Editing a minibinder against an alcohol dehydrogenase-like domain

The target is an alcohol dehydrogenase-like N-terminal domain-containing protein from Pentapetalae, possibly just one domain of it. The starting design is an 86-residue minibinder. Nothing here is measured in a lab: the structures are modelled, and every effect is called from a computed assessment of the interface.

Target sequence: MAKSPENEHPVKAFGYAAKDTSGHLAPFNFSRRATGEKDVTFKVLYCGICHSDLHSIRNEWGDAMYPQVPGHEIVGVVTEVGSKVTKFKVGDKVGVGTLVGSCGSCDSCKDDFENYCLQFIPTYNSIYHDGTMNYGGYSDIMVADEHFVSSNNGRYH

Starting design: QRRRRLDPEALAGPGGEPSDEVVAAALSFILEAVDEEDLSVAFDFSDDRVSFRVAGSELDAFLRRVERRPDRPRAVVRVDPDARRQ

Structure prediction before any mutation:
């Protein structure tokens, strides 16, 4: 079992998680990591609801971990940035898609094609670099490395 | 009376905030509808209320799904006329 974010991470968060394969979501109090030096933390304004979220929480691909907070079409407003963050500032409108990590050292990563990295890290139902489970965008806050954060001006106001 | 018509304020009810459990049930219902109908819906955290945005062109299909369910959602539904690219 992955390390528990609730034991490792200090920031309280709230959202909706699947607890089993039923396809049903329940309210879920959980934890997110503090804003690291390369991280952008943002208040979630919107998260798109994708049919793949249902397939994931139903364990249709055989790799589901629970509790699972789905959502990978995330849009919000930046509330905090780490000391080495250069691309974003508090108040910026931003988004996070299907990935929140990669190895950072393979040819694809060096060419900014991280979606082809064989060690890519999905936004949810995955294990992050620190060994904890990733929670997705059906939640009130999100934190992600700035490399996986994009500008989202005006899309969802 | 017809049960196909939804008023966004009627879903929340006067003076009532939906419980977290009601929102979760609505999310679960909408997630199935998105899968079955290929709808464009977003979960809206943008104010003090949890609500859903549905593209205007998809509103009728969404409402037909809600009307058919006895556990119909009680969250606020907002129409976004430009939300086709979700």
């Amino acid at each position: 079992m992955a390390k528990s974010p609730e034991n490792e991470h200090p920031v309280k968060a709230f959202g909706y998680a699947a607890k089993d394969t039923s396809g049903h979501l329940a309210p879920f109090n959980f934890s997110r990591r503090a804003t690291g030096e390369k991280d952008v933390t943002f208040k979630v304004l919107y998260c798109g609801i994708c049919h793949s979220d249902l397939h994931s929480i139903r364990n249709e691909w055989g790799d589901a971990m629970y509790p699972q907070v789905p959502g990978h079409e995330i849009v919000g407003v930046v509330t905090e940035v780490g000391s080495k963050v250069t691309k974003f500032k508090v108040g910026d409108k931003v988004g996070v898609g299907t990935l929140v990590g990669s190895c950072g050292s393979c040819d694809s990563c060096k060419d900014d094609f991280e979606n082809y990295c064989l060690q890519f890290i999905p936004t949810y139902n995955s294990i992050y670099h620190d060994g904890t489970m990733n929670y997705g965008g059906y939640s009130d806050i999100m934190v992600a490395d700035e490399h996986f954060v994009s500008s989202n001006n005006g899309r969802y106001h | 009376q017809r049960r196909r018509r939804l008023d966004p304020e009627a879903l929340a009810g006067p003076g009532g905030e939906p419980s977290d459990e009601v929102v979760a049930a609505a999310l679960s219902f909408i997630l199935e509808a998105v899968d079955e109908e290929d709808l464009s819906v977003a979960f809206d955290f943008s104010d003090d209320r949890v609500s859903f945005r549905v593209a205007g062109s998809e509103l009728d299909a969404f409402l037909r799904r809600v009307e058919r369910r006895p556990d119909r959602p009680r969250a606020v539904v907002r129409v976004d006329p430009d939300a086709r690219r979700q």

The binder's second helix runs from the target's F14, Y16 and P27, past I49, to the target helix bearing H51, L54 and R58. Beside it, the binder's second strand and the following loop form backbone hydrogen bonds with the target's L45, C47 and I49. Each mutant is built on, and compared with, the best design so far, called the template. Edited positions always belong to the binder, and the residues they touch belong to the target.

Mutant 1. The edits are V to A at position 23, L to N at 31, V to L at 41 and F to W at 43. V23 rests on the target's Y16, and L31 on I49, D53 and L54. V41 pairs its backbone with I49, while F43 pairs with C47 and covers Y16 and I49. This form of the binder is predicted to grip less tightly, and the template stays. No reliable pose emerges. A polar asparagine on a greasy patch or an oversized tryptophan could be responsible.

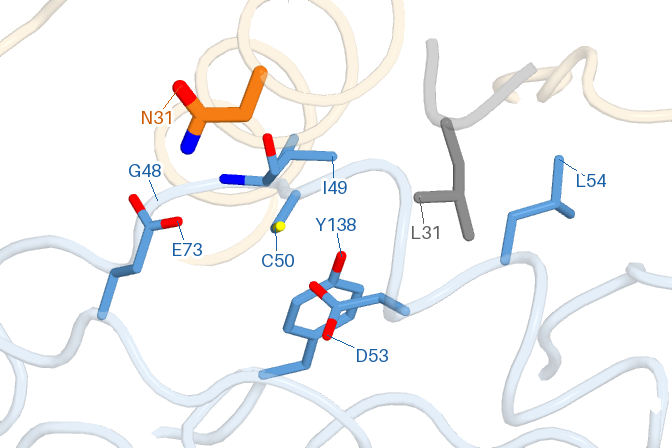
L to N at 31, overlaid on the template's pose near target I49, D53 and L54, with the old side chain gray, the new one orange and the target blue. Dashes in these pictures mark polar contacts in a single prediction; the text counts only contacts that most of the models share.

Mutant 2. This changes F to I at position 43, on the strand facing target Y16 and I49, and A to G at 75, in a loop with no lasting target contact. With these edits, predicted binding improves greatly, and both enter the template. I43 keeps the backbone bond to C47 and sits against I49 and Y138, while the binder's F45 trades L45 for Y16. Isoleucine favors strands and may fit this space better than a ring, although the glycine's share is untested.

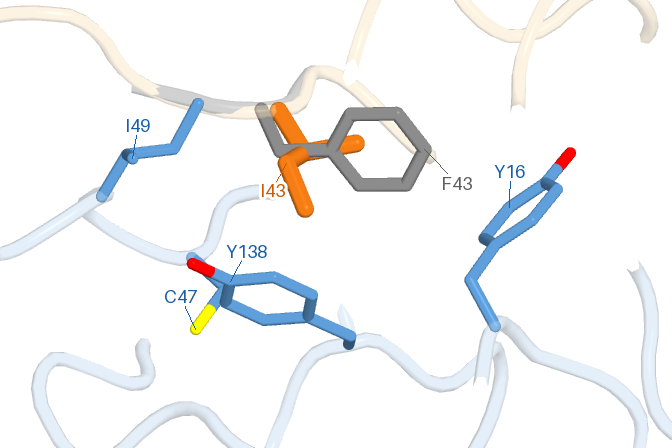
F to I at 43, among target Y16, C47, I49 and Y138.

Mutant 3. The edits are R to K at position 3, A to D at 24, A to D at 42 and R to E at 53. R3 grazes the target's Y156 and H157, A24 nestles against Y16, A26 and P27, A42 meets Y156, and R53 lies on Y46. These edits in the binder sharply weaken predicted binding and are dropped. The pose shifts: K3 and E53 hold no steady contact, both aspartates only skim the target, and the helix loses contacts with F14, P27 and I49. A charge in the snug, nonpolar site of A24 is a plausible cause.

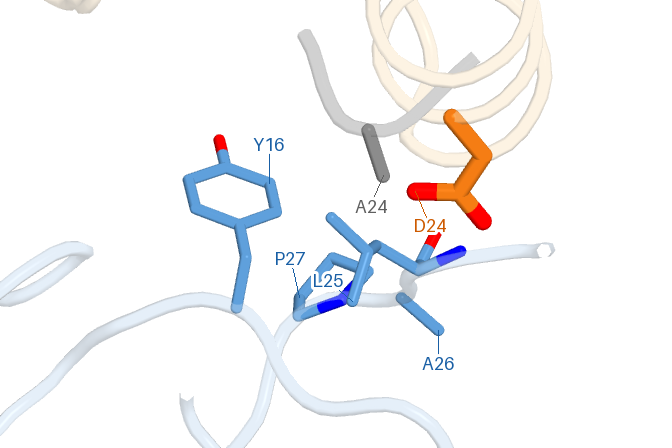
A to D at 24, beside target Y16, L25, A26 and P27.

Mutant 4. Here the changes are L to A at position 27, D to N at 44, F to H at 45 and F to Y at 52. L27 touches the target's Y16, L25, I49 and Y138, and F45 touches Y16, V44 and Y138 through D140. D44 lies on Y46, and F52 on I49. With these in place, predicted binding falls steeply, so the template stands. The model cannot place the mutant with confidence. Shrinking L27 and making F45 more polar probably strips away much of the hydrophobic contact.

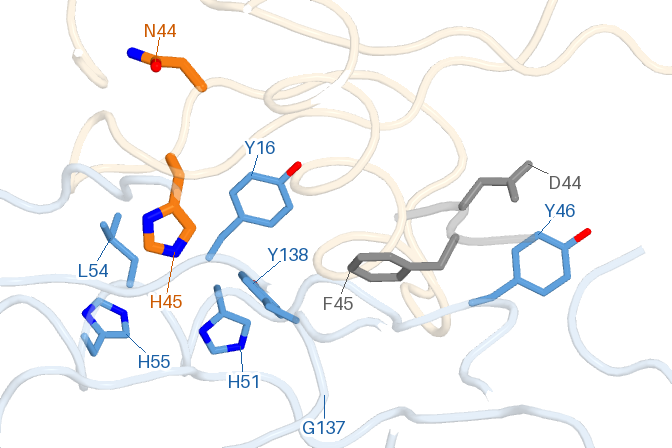
F to H at 45 and D to N at 44, overlaid on the template's pose, with target residues including Y16, Y46 and Y138.

Mutant 5. The edits are L to P at position 27, L to V at 31, F to N at 45 and S to Y at 46. The first three residues cover the target surface around Y16, I49, L54 and Y138, and S46 shares a backbone bond with L45. Relative to the template, this mutant is predicted to bind far worse, and it is discarded. It has no dependable pose. Proline tends to break a helix, and asparagine cannot replace a phenyl ring's packing, so either could suffice.

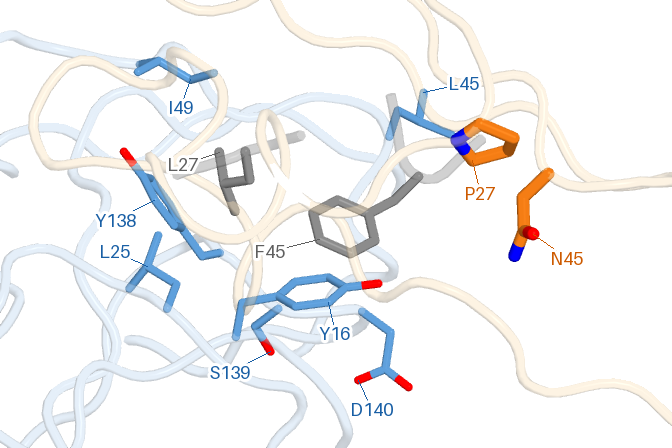
F to N at 45 and L to P at 27, overlaid on the template's pose near target Y16, L25 and Y138.

Mutant 6. This changes R to Q at position 3, S to T at 28 and L to I at 31. R3 brushes the end of the target chain, S28 hydrogen-bonds to the L25 backbone, and L31 covers I49, D53 and L54. This form is predicted to grip about as tightly, and the template is unchanged. Q3 makes no steady contact, T28 keeps the bond and adds H24, and I31 meets the same three partners. Preserving the hydroxyl and the hydrophobic bulk seems to be enough.

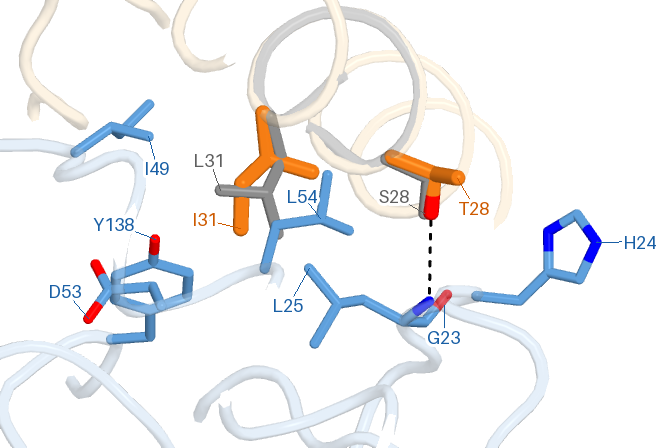
L to I at 31 and S to T at 28, with target H24, L25, I49, D53 and L54.

Mutant 7. The edits are V to L at position 23, which touches target Y16, and D to S at 44 and R to V at 53, which both touch Y46. With these edits, modelled binding holds roughly steady, and none is kept. All three retain their partners, and S44 adds a hydrogen bond to the L45 backbone. The binder's I43 swaps I49 and Y138 for Y16 and C47, and its F45 loses a backbone bond to K43. Contact with Y46 apparently does not require a charge.

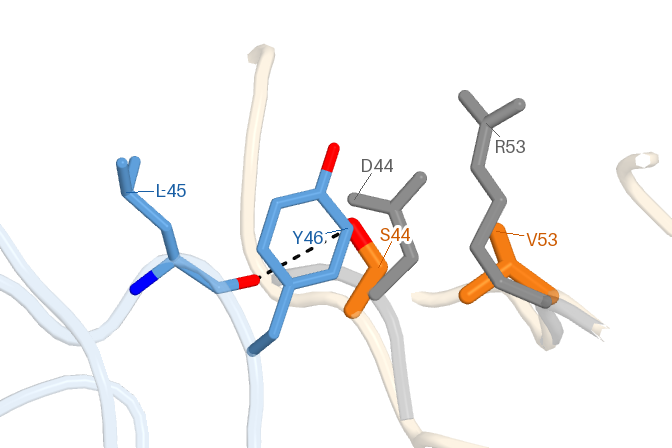
D to S at 44 and R to V at 53, next to target L45 and Y46.

Mutant 8. The changes are L to V at position 11, in the first helix, and F to I at 29, in the second. Neither residue has a lasting target contact. These edits leave predicted binding about as it is and are not carried forward. The replacements also stay off the target, and the fold presumably accepts one hydrophobic residue for another.

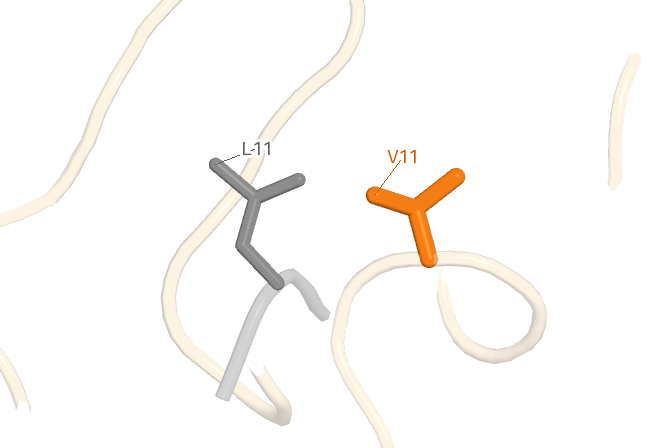
L to V at 11, with no target residue close enough to draw.

Mutant 9. This changes A to L at position 24, set against the target's Y16, A26 and P27, and S to I at 28, bonded to the L25 backbone. With the pair in place, computed binding drops sharply, and the template stays. L24 touches only L25 and A26, while I28, lacking a hydroxyl, loses the bond and just grazes H24. The same helix contacts with F14, P27 and I49 disappear as in mutant 3, suggesting that a larger residue at 24 pries the helix away.

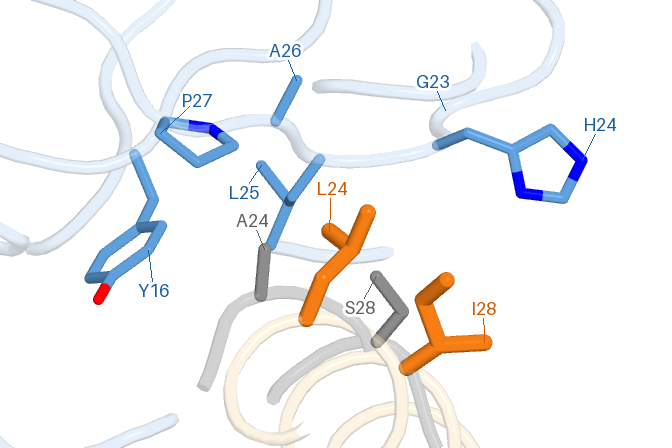
A to L at 24 and S to I at 28, along target Y16 and G23 through P27.

Mutant 10. The edits are E to D at position 32, which forms a salt bridge with target R58, and D to T at 44, which lies on Y46. Relative to the template, the mutant is expected to bind far worse and is set aside. Both contacts survive, and the binder's D47 gains a salt bridge with K43. However, binder residues 45 and 46 lose backbone bonds to K43 and L45, and I43 moves off Y138 toward Y16 and C47. Mutant 7 tolerates a similar rearrangement, so the contacts do not fully explain this drop.

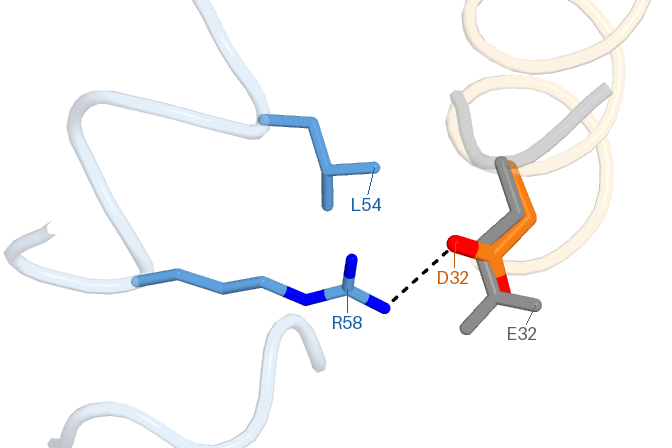
E to D at 32, near target L54 and R58.

Mutant 11. The edits are R to L at position 2, I to V at 30, L to R at 31 and V to I at 50. R2 has no steady partner, I30 and V50 lightly touch the target's I49 and Y16 respectively, and L31 sits on I49, D53 and L54. This form is predicted to grip far less tightly and is dropped. No trustworthy pose is found. Arginine at 31 is the likeliest cause, since it brings a charge to a site where isoleucine is tolerated.

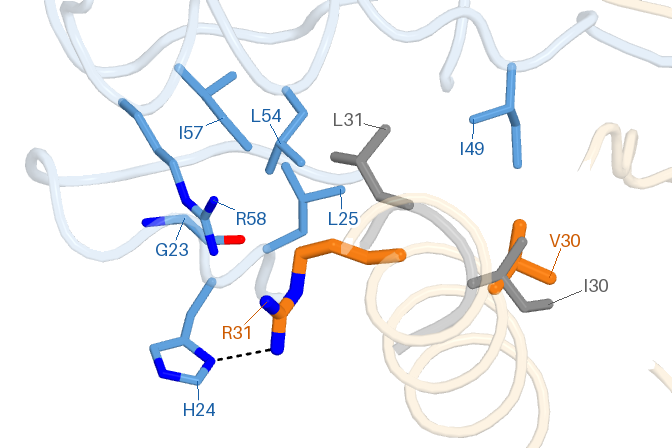
L to R at 31 and I to V at 30, with target residues including I49, L54, I57 and R58.

Mutant 12. This changes A to L at position 24, V to R at 34 and R to K at 53. A24 faces the target's Y16, A26 and P27, V34 rests on I49, and R53 on Y46. With these edits, predicted binding weakens greatly, and the template remains. The model settles on no clear placement. Leucine at 24 may again crowd the helix, and arginine is a poor match for I49.

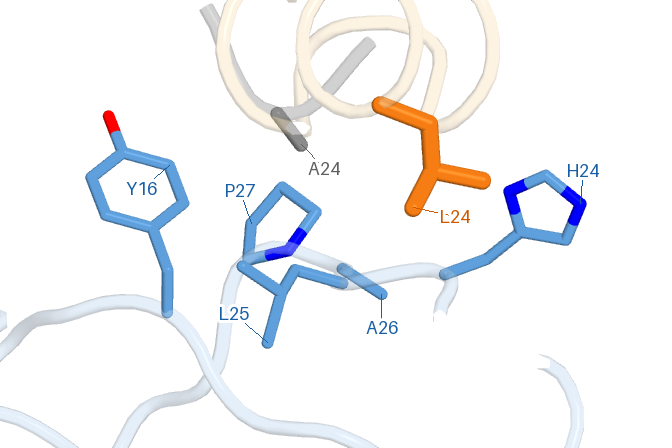
A to L at 24, overlaid on the template's pose beside target Y16, A26 and P27.

Mutant 13. The edits are R to Y at position 3, R to E at 4 and V to P at 50. R3 skims the target's Y156 and H157, R4 has no steady contact, and V50 skims Y16. These edits leave modelled binding essentially unchanged and are not adopted. Y3 now lies against Y156, E4 stays free and P50 still grazes Y16, while the binder's S46 stops packing against L45. The new aromatic contact may be too peripheral to matter much.

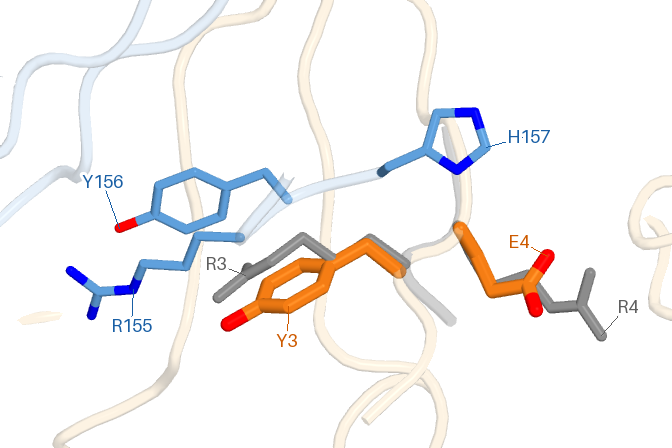
R to Y at 3 and R to E at 4, by target R155, Y156 and H157.

Mutant 14. The edits are R to F at position 3, A to V at 10, S to T at 46 and V to I at 66. R3 brushes target Y156 and H157, S46 touches and backbone-bonds to L45, and A10 and V66 make no steady contact. With these in place, predicted binding rises, and all four join the template. F3 lies against Y156, T46 touches both L45 and Y46, and the binder's F45 moves from Y16 to L45. Threonine's extra methyl may help. Tyrosine at 3 reaches Y156 without a net gain in mutant 13, so the ring cannot simply take the credit.

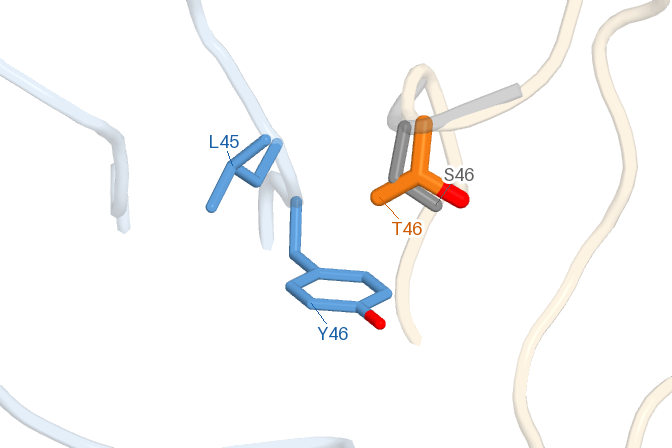
S to T at 46, against target L45 and Y46.

Mutant 15. The edits are V to W at position 41, A to Y at 42, R to T at 53 and P to S at 81. V41 pairs with and rests on target I49, A42 touches Y156, R53 touches Y46, and P81 has no steady partner. Relative to the template, this mutant is predicted to bind worse and is not kept. W41 retains I49, Y42 turns to Y46, C47 and G48, and T53 only grazes Y46 and H157. The binder's V34 loses I49 and C50, and its D35 loses L54, so the bulkier strand may displace the end of the helix.

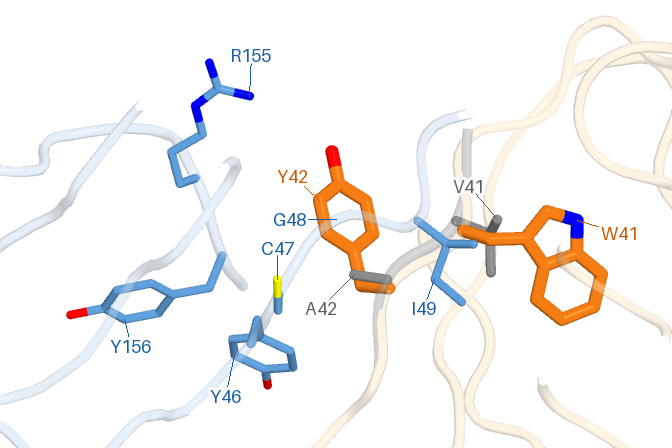
A to Y at 42 and V to W at 41, with target Y46 through I49, R155 and Y156.

Mutant 16. This changes D to P at position 7 and V to R at 76, both in loops, and G to E at 56, in the third helix. None has a lasting target contact. This form is predicted to grip more tightly and becomes the template. The new residues also stay off the target, while the binder's F45 returns from L45 to Y16 and its V34 loses H51. These contacts do not explain the gain. A stiffer loop or a steadier helix might favor the bound shape.

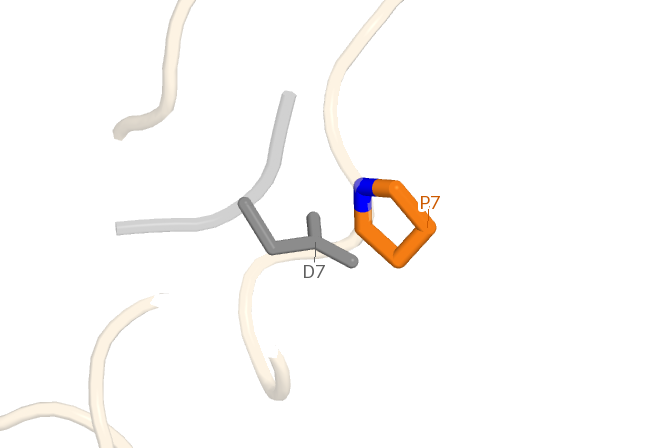
D to P at 7, with no target residue near enough to draw.

The best design overall is mutant 16, which also carries the edits of mutants 2 and 14. It is predicted to bind far better than the starting design, with a confidently modelled interface.

Final design: QRFRRLPPEVLAGPGGEPSDEVVAAALSFILEAVDEEDLSVAIDFTDDRVSFRVAESELDAFLRRIERRPDRPRGRVRVDPDARRQ

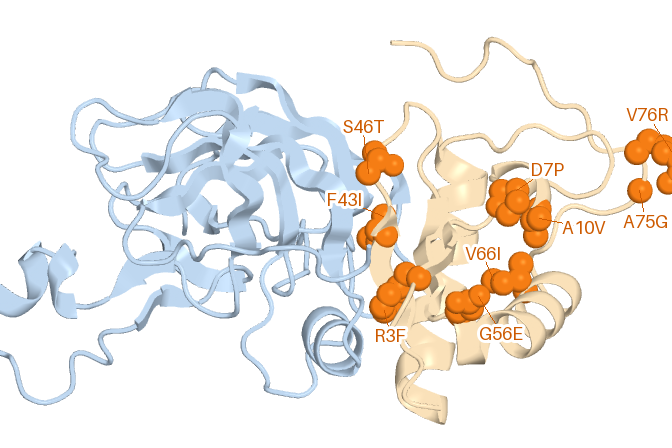
The final complex, with the target pale blue, the binder pale orange and the side chains that differ from the start as orange spheres.

The predictions favor a binder that covers the target's Y16, I49, L54 and Y138 with hydrophobic side chains while pairing a strand with its L45 to I49 backbone. Because the edits come in groups, each preference is an inference. On the binder's helix, the favored residues are a small alanine at 24, leucine at 27, serine or threonine at 28 for the target's L25 backbone, leucine or isoleucine at 31 and valine at 34. E32 and D35 supply polar links to the target's R58 and H55. On the binder's strand and loop, the predictions favor compact residues at 41 and 42, isoleucine at 43, phenylalanine at 45 and perhaps threonine at 46. Positions 3, 23, 44 and 53 accept some variation. The changes to avoid are bulk or charge at 24, proline within the binding helix, polar or charged residues at 31, 34 and 45, and large rings at 41 through 43.